The target is a Rap1a/Tai family immunity protein from Alphaproteobacteria. Its site is mostly helical, with a stretch of small and hydrophobic side chains, several acidic residues and an arginine alongside, and loops at either end.

The target sequence is: MKKLALMLALAGGPAAAQMITANELYDICAQTTDVEVAECYAYATGAHEAFSDAGRLGGLDKYCPPREASNAEIPRLFGQYLRQNQNTADWGASTVIYLALLDAYPCQ

The starting binder, a 64-residue minibinder with two helices, is: MSEKKKELLELMLKFLEKQDEFFQELREVEKNDPNEEEKKKLIKAFSDFLSAKSEFRKYVESLQ

Predicted structure:
């Protein structure tokens, strides 16, 4: 039940559950239309809410956004992480968002 | 307590799964002009997503 086991579970096979991959979300987040910008933000915020609550309650490792951090930064952090970690492109998008937030917001 | 952590993670994963299912349906509708059946499927996926999110949030609140 370690971090690795959770990550493997979140990475799940693409055929099992109409999962959105990190690469698919990246393409949505790269668009500048109002609809796709809103979709990118909404997806990333939903994932962040889930992981933040679970982390705060001890269900998984938490990250520590600074007080002035904005959820508007999450799409950028996600894109930056994926570009630097292209081996995760076929992983679940929410999993890669989690990794991006862990990387960007380490706790003291 | 292991049972509370298990329940927390199960509800979190259900929430994230339903979010993915909703966004997949939304993207399919955006590709094509949806008929009435496809619109109903999208509305159901959204409702299921909101229900899973609510269930997760209620459990989180119960632990505080």
């Amino acid at each position: 039940m370690k971090k690795l086991a959770l990550m493997l579970a979140l990475a799940g096979g693409p055929a099992a559950a109409q999962m959105i991959t990190a690469n698919e979300l990246y393409d949505i987040c790269a668009q500048t239309t109002d609809v796709e910008v809103a979709e990118c933000y909404a997806y990333a915020t939903g994932a962040h809410e889930a992981f933040s609550d679970a982390g705060r309650l001890g269900g998984l490792d938490k990250y520590c956004p600074p007080r002035e951090a904005s959820n508007a930064e999450i799409p950028r952090l996600f894109g930056q992480y994926l570009r630097q970690n292209q081996n995760t492109a076929d992983w679940g998008a929410s999993t890669v968002i989690y990794l991006a937030l862990l990387d960007a917001y380490p706790c003291q | 307590m292991s049972e509370k952590k298990k329940e927390l993670l199960e509800l979190m994963l259900k929430f994230l799964e339903k979010q993915d299912e909703f966004f997949q349906e939304l993207r399919e509708v955006e590709k094509n002009d949806p008929n009435e059946e496809e619109k109903k499927k999208l509305i159901k996926a959204f409702s299921d997503f909101l229900s899973a999110k609510s269930e997760f949030r209620k459990y989180v609140e119960s632990l505080q």

None of these binders has been made or assayed, so every structure and every effect on binding is a prediction.

At the outset, the binder's first helix lays Leu8, Met12, Phe15 and Leu16 over the target surface around Ala50, Phe51 and Ala54, while its Gln19, Asp20 and Phe23 gather around the target's Tyr43. The second helix runs past the target's Glu49, Asp53, Arg56 and Leu57. Each variant is made by editing the best binder so far, the incumbent, and is compared with it.

The first edit, glutamine 19 to asparagine, is predicted to diminish binding sharply. The glutamine hydrogen bonds to the backbone of the target's Tyr43 and also rests against that residue. Asparagine, one methylene shorter, keeps the bond but loses the packing, and the binder's Leu16 and Gln24 shed contacts too. The amide apparently needs the longer stem to sit comfortably.

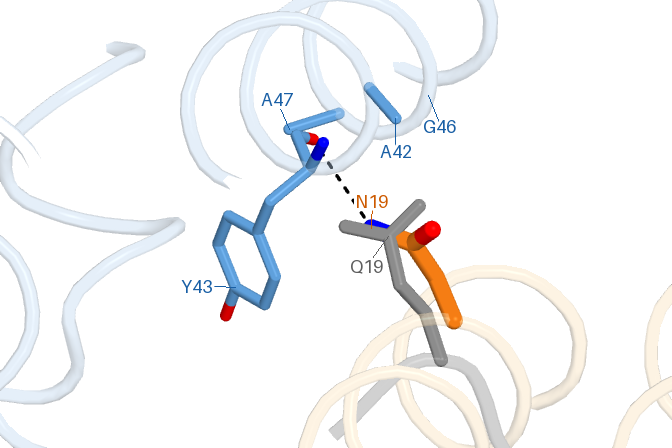
Glutamine 19 to asparagine, with the old side chain in gray, the new one in orange, and the target's Ala42, Tyr43, Gly46 and Ala47 in blue. Dashes in these pictures mark polar contacts in a single prediction; only those that persist from model to model count as bonds in the text.

For leucine 9 to tyrosine, the predicted effect is strongly negative. Leu9, early in the first helix, lies against Gly59 and Leu60 in a target loop. The variant cannot be placed reliably on the target, so there are no new contacts to read, but a large, rigid ring may be too much to fit against that loop.

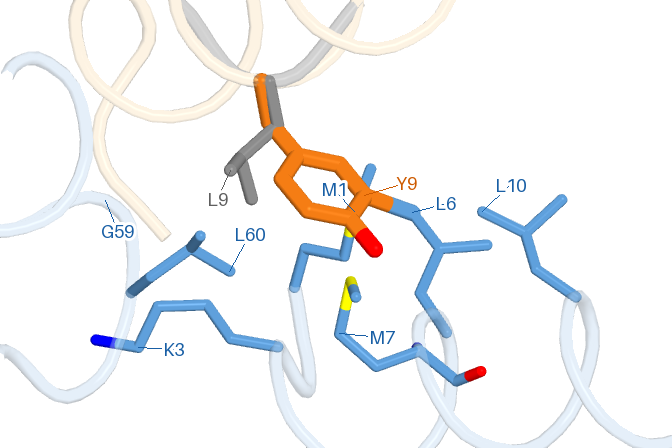
Leucine 9 to tyrosine, near the target's Leu6, Leu10, Gly59 and Leu60.

Changing aspartate 20 to leucine, phenylalanine 23 to leucine and glutamate 30 to glutamine is predicted to diminish binding greatly, and leaves the binder's position uncertain. In the incumbent, Asp20 hydrogen bonds to the target's Tyr43 and Ile20 backbone, which a leucine side chain cannot do. Phe23 spreads across the target's Ile20, Glu39, Ala42 and Tyr43. Losses there probably outweigh any relief from removing Glu30's charge beside the target's Glu39, though the edits cannot be separated.

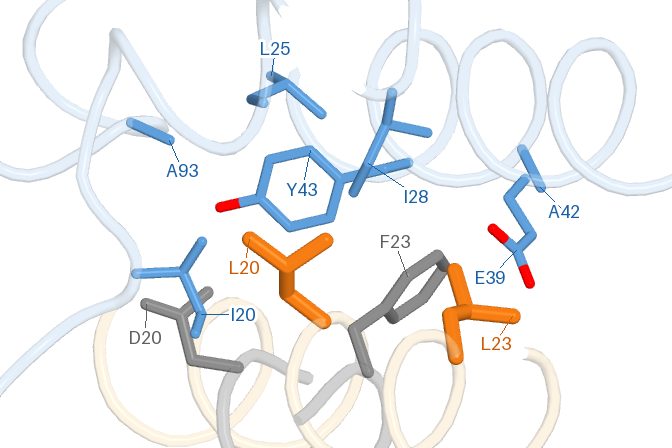
Aspartate 20 to leucine and phenylalanine 23 to leucine, with the target's Ile20, Glu39, Ala42 and Tyr43.

The next variant combines lysine 5 to glutamate, phenylalanine 23 to leucine and glutamate 30 to histidine, and its predicted effect is heavily negative. Again no dependable complex emerges. The binder's Lys5 touches only the target's Gly59, whereas Phe23 covers a broad patch. Losing that ring is common to this variant and the previous one, which makes it a suspect without proving the case.

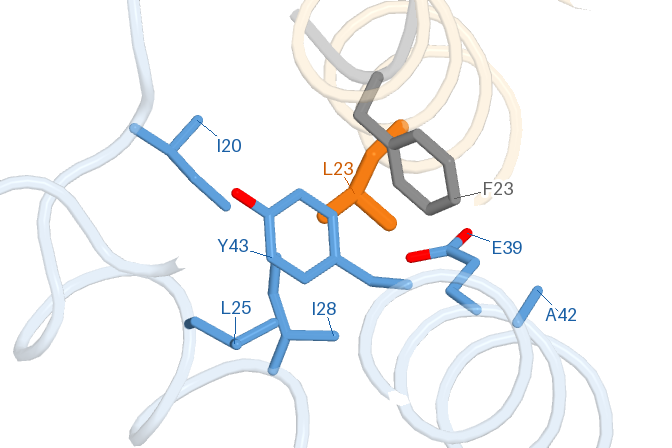
Phenylalanine 23 to leucine, among the target's Ile20, Ile28, Glu39, Ala42 and Tyr43.

Glutamine 64 to glutamate is predicted to boost binding. At the binder's C-terminus, the glutamine hydrogen bonds to the target's Arg56. Glutamate has nearly the same shape but carries a negative charge, and the contact becomes a salt bridge, the likely source of the gain. This variant becomes the incumbent.

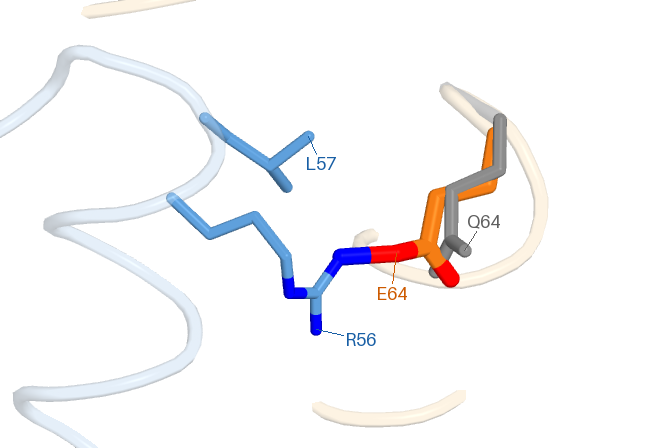
Glutamine 64 to glutamate, beside the target's Arg56 and Leu57.

With glutamine 19 to asparagine, leucine 50 to asparagine and tyrosine 59 to glutamine, the predicted effect is strongly negative, and the docking is unresolved. The incumbent's Gln19 lies against the target's Tyr43 and Gly46, and shortening it has already proved costly on its own. The binder's Leu50 and Tyr59 have no stable contact with the target, so any harm from those edits may come through the binder's own fold.

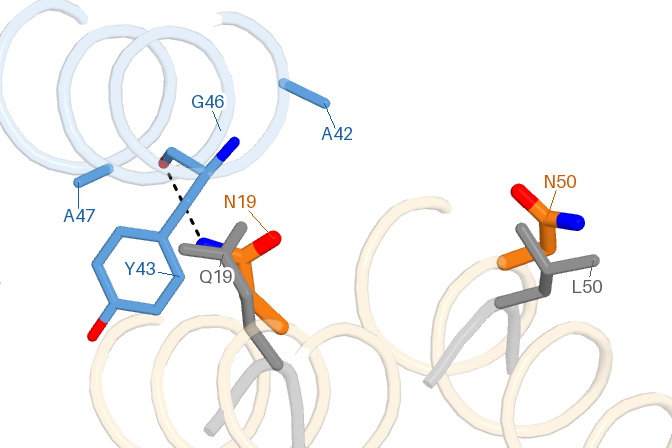
Glutamine 19 to asparagine and leucine 50 to asparagine, with the target's Ala42, Tyr43, Gly46 and Ala47.

Valine 29 to phenylalanine together with glutamate 38 to threonine leaves predicted binding essentially unchanged. These positions, one on each binder helix, make no lasting contact with the target before or after, which presumably explains the tolerance. Neither edit is kept.

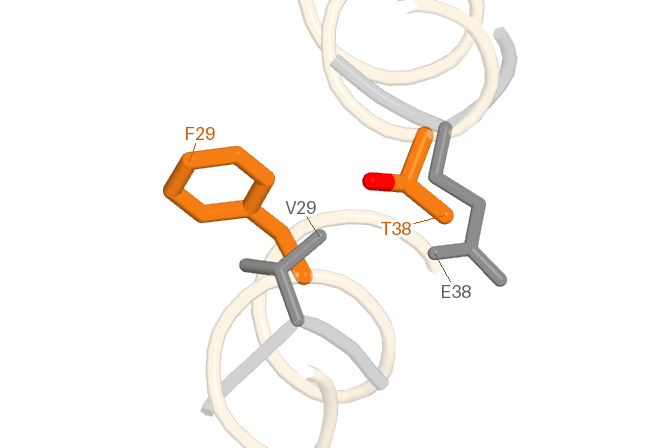
Valine 29 to phenylalanine and glutamate 38 to threonine, with no target residue near enough to be drawn.

For leucine 9 to valine, arginine 27 to isoleucine and glutamate 30 to arginine, the predicted effect is positive. Until now, the binder's Arg27 has paired with the target's Glu36 and Glu39, while Glu30 has held a negative charge close to that same Glu39. The new Arg30 takes over both salt bridges and also lies along the target's Val35. Ile27 keeps the contact with the target's Ile28, now with a fully hydrophobic side chain. Val9 still meets the target's Gly59 but no longer reaches its Leu60.

Turning a repulsion into an attraction is the most plausible explanation, although no edit is isolated here. All three pass into the new incumbent, alongside Glu64.

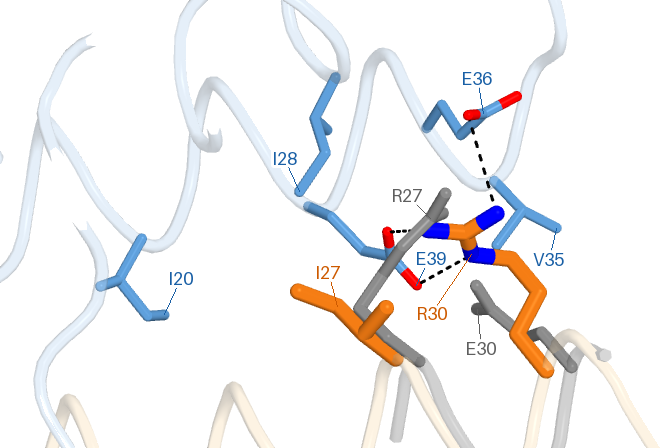
Glutamate 30 to arginine and arginine 27 to isoleucine, facing the target's Ile28, Val35, Glu36 and Glu39.

A variant carrying leucine 8 to glutamate, leucine 26 to asparagine and arginine 57 to leucine is predicted to diminish binding severely. It has no trustworthy placement, so only the old contacts offer clues. Leu8 sits on the target's Ala54 and Leu57, a poor home for a carboxylate, and Arg57 makes a salt bridge to the target's Asp53 that leucine cannot replace. Leu26 only grazes the target's Glu39 and seems a less likely cause.

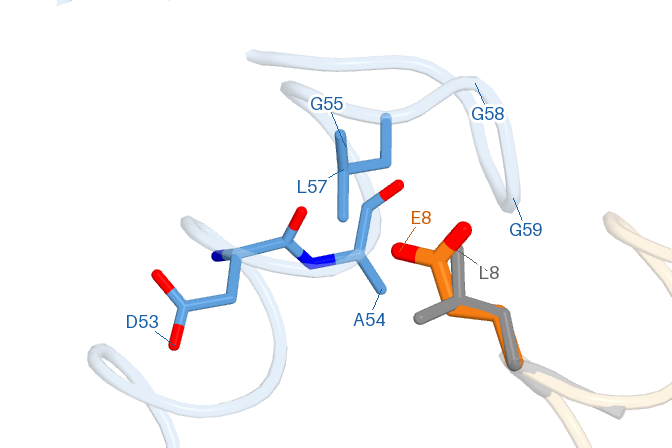
Leucine 8 to glutamate, overlaid on the earlier design's pose, near the target's Ala54, Leu57 and Gly59.

The predicted effect of glutamine 24 to asparagine is neutral. Both amides lie against the target's Gln18 and Ile20, and the shorter one adds a hydrogen bond to the backbone of that Gln18. The bond brings no evident benefit, perhaps because it only replaces one to water. The incumbent keeps Gln24.

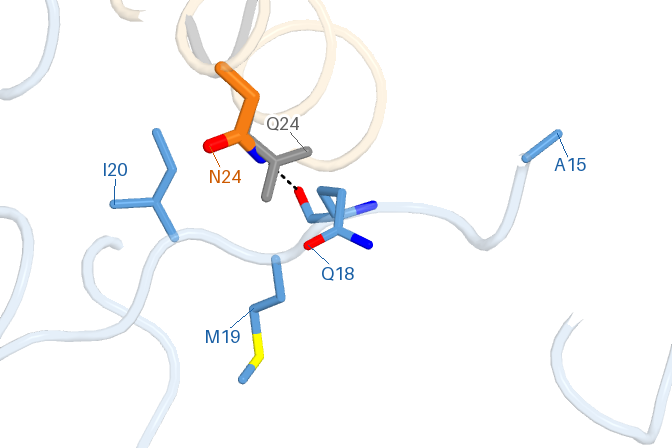
Glutamine 24 to asparagine, next to the target's Gln18, Met19 and Ile20.

Taken together, glutamate 10 to methionine, phenylalanine 15 to isoleucine and phenylalanine 23 to asparagine are predicted to diminish binding by a wide margin, with no well-defined complex. The binder gives up both the Phe15 ring over the target's Ala50 and the Phe23 ring over its Glu39, Ala42 and Tyr43. Glu10 has no steady partner on the target, so lost aromatic packing is the likelier cause. A small, polar asparagine is an especially unpromising substitute for a flat hydrophobic face.

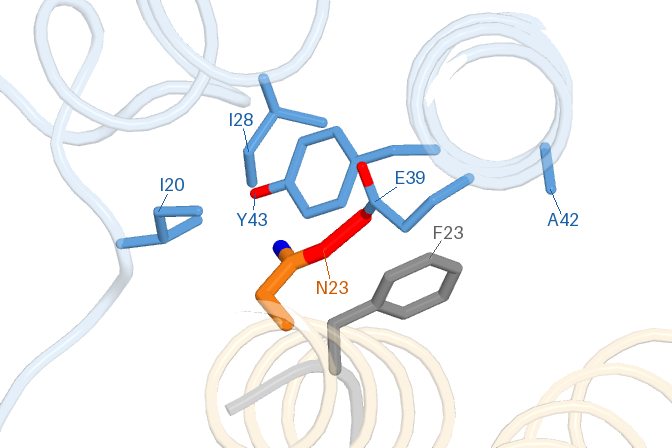
Phenylalanine 23 to asparagine, with the target's Ile20, Glu39, Ala42 and Tyr43.

Pairing glutamate 17 to arginine with glutamate 64 to leucine has a negative predicted effect. Position 17 stays clear of the target in either form. Leu64 still leans on the target's Arg56, but the salt bridge is gone, which suggests that charge matters more here than simple contact.

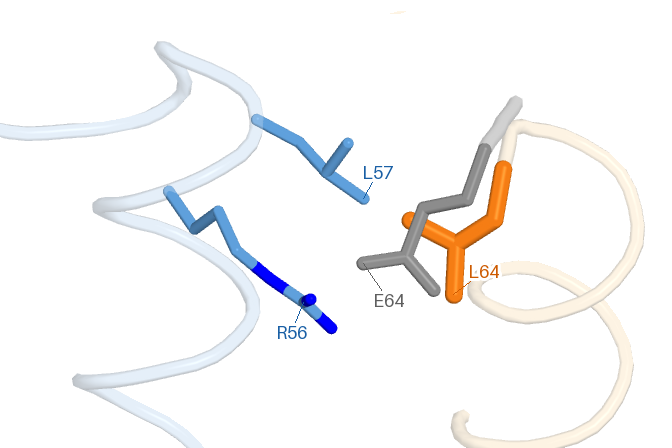
Glutamate 64 to leucine, beside the target's Arg56 and Leu57.

Glutamine 19 to asparagine, now tried alone on the present incumbent, is predicted to diminish binding. Asparagine holds the backbone hydrogen bond to the target's Tyr43 and still touches its Gly46, but again loses the packing against the tyrosine. The binder's Gln24 also comes away from the target's Gln18 and Ile20. The penalty is milder than in the starting design, but the pattern is similar.

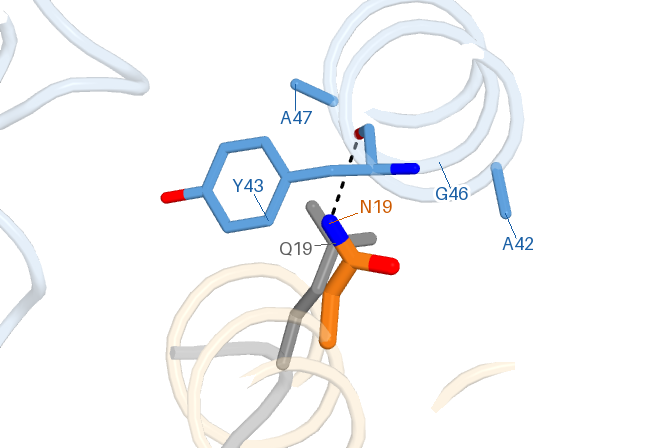
Glutamine 19 to asparagine, against the target's Ala42, Tyr43, Gly46 and Ala47.

Lysine 5 to glutamine makes no appreciable difference to predicted binding. In the incumbent, the lysine rests on the target's loop at Gly58. Glutamine keeps that contact and adds a hydrogen bond to the glycine's backbone, while the binder's Met12 loses touch with the target's Ala54. These changes may offset each other, and the incumbent stands.

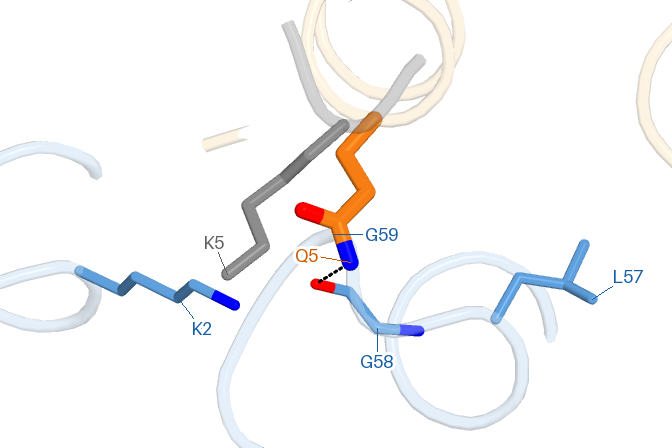
Lysine 5 to glutamine, near the target's Lys2, Leu57, Gly58 and Gly59.

For lysine 5 to asparagine, the predicted effect is also neutral. This amide finds the backbone of the target's Gly58 as well, but gives up the packing against it. A hydrogen bond at this edge of the interface seems insufficient by itself, and the edit is not retained.

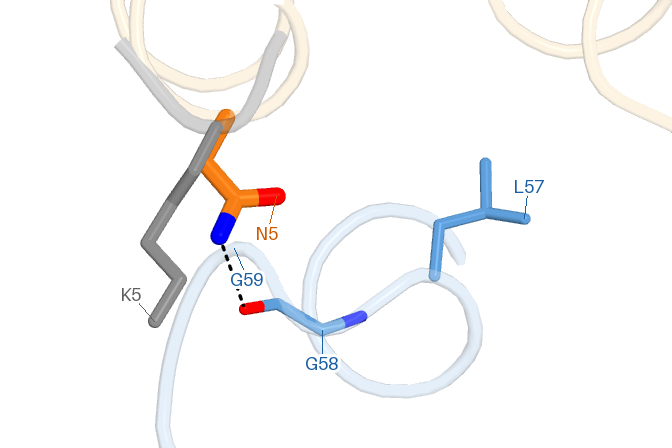
Lysine 5 to asparagine, near the target's Leu57, Gly58 and Gly59.

Isoleucine 27 to lysine with glutamate 64 to glutamine is predicted to diminish binding greatly. Lys27 forms a salt bridge with the target's Glu24 but abandons its Ile28, and the binder's Arg30 slips off the target's Val35. At the other end, Gln64 hardly reaches the target's Arg56, undoing an earlier gain. The new ion pair evidently does not cover these losses, though each edit's share is unknown.

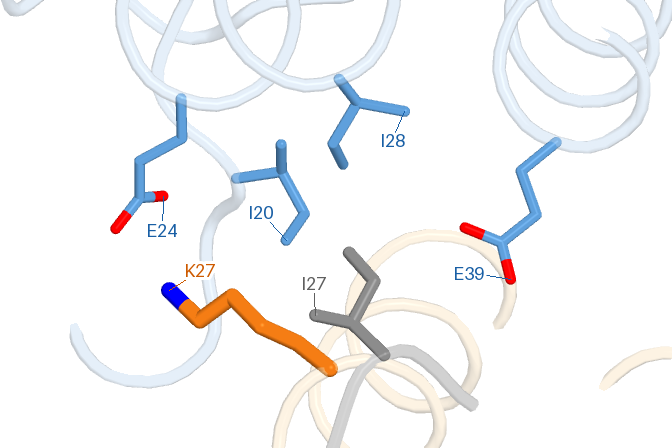
Isoleucine 27 to lysine, with the target's Ile20, Glu24, Ile28 and Glu39.

Arginine 30 to histidine plus arginine 57 to lysine leaves predicted binding about level. His30 stays against the target's Val35 and Glu39, but offers a hydrogen bond to that glutamate in place of the arginine's salt bridges. On the second helix, Arg57 pairs with the target's Asp53 while sitting near the like charge of its Arg56. Lys57 keeps the pairing, avoids that close approach and adds a bridge to the target's Glu49. A loss at one position may be cancelling a gain at the other, and the variant is not adopted.

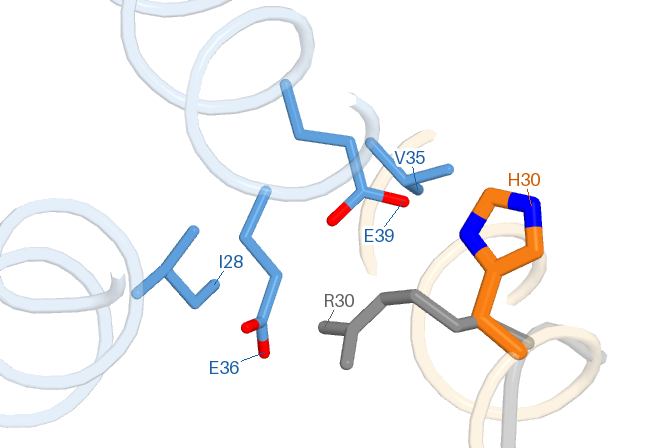
Arginine 30 to histidine, facing the target's Ile28, Val35, Glu36 and Glu39.

Lysine 5 to glutamine combined with arginine 57 to lysine is predicted to boost binding. Gln5 hydrogen bonds to the backbone of the target's Gly58, and Lys57 bridges the target's Glu49 and Asp53, this time with the binder's Arg30 intact. Because Gln5 alone is neutral, Lys57 appears to make the difference, although it is never tried singly and may depend on its partner. Both edits are kept.

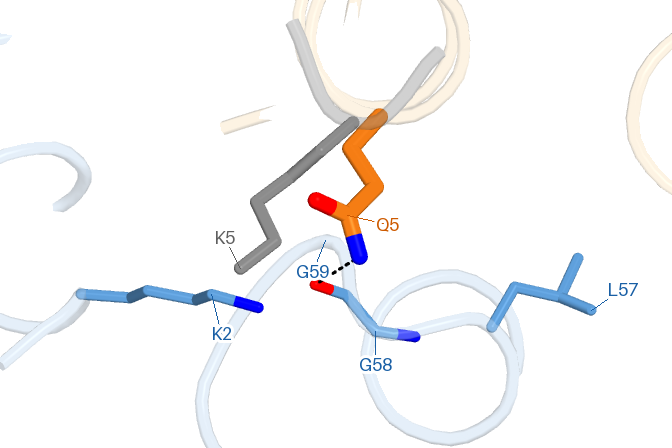
Lysine 5 to glutamine, with the target's Lys2, Leu57, Gly58 and Gly59.

That variant is the best overall, and it is predicted to bind far better than the starting design, with a confidently modelled interface. It carries Gln5, Val9, Ile27, Arg30, Lys57 and Glu64.

Its sequence is: MSEKQKELVELMLKFLEKQDEFFQELIEVRKNDPNEEEKKKLIKAFSDFLSAKSEFKKYVESLE

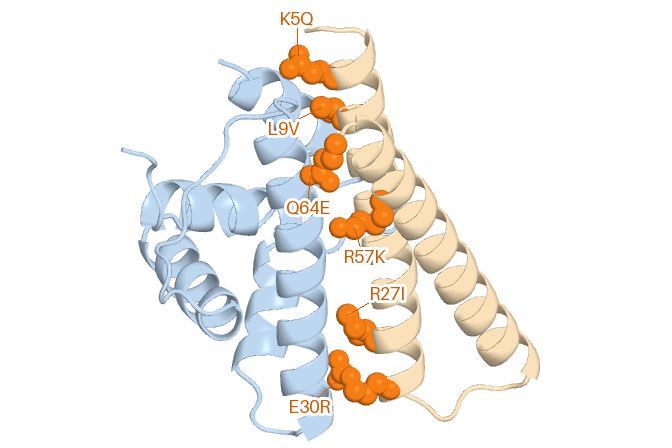
The whole final complex, with the target in pale blue, the binder in pale orange and the side chains that differ from the start as orange spheres.

For this target, the predictions favor a hydrophobic center flanked by well-matched charges. The binder's Leu8, Met12, Phe15 and Leu16 cover the alanine-rich surface, supported by Phe56, Val60 and Leu63 on the second helix, though the case for most of these rests on contacts alone. Around the target's Tyr43, the favored arrangement is a full-length glutamine at binder position 19, a hydrogen-bonding aspartate at 20 and an aromatic ring at 23, with a hydrophobic residue at 27 for the target's Ile28.

Toward the edges, the predictions favor arginine at 30 for the target's Glu36 and Glu39, lysine at 57 for its Glu49 and Asp53, and glutamate at 64 for its Arg56. Binder positions 5 and 24 accept either amide. The things to avoid appear to be a bulky ring at 9, a shortened side chain at 19, a neutral residue at 64 and like charges facing each other. On the less direct evidence of combined edits, the predictions also discourage putting a charge at 8 or removing the ring at 23.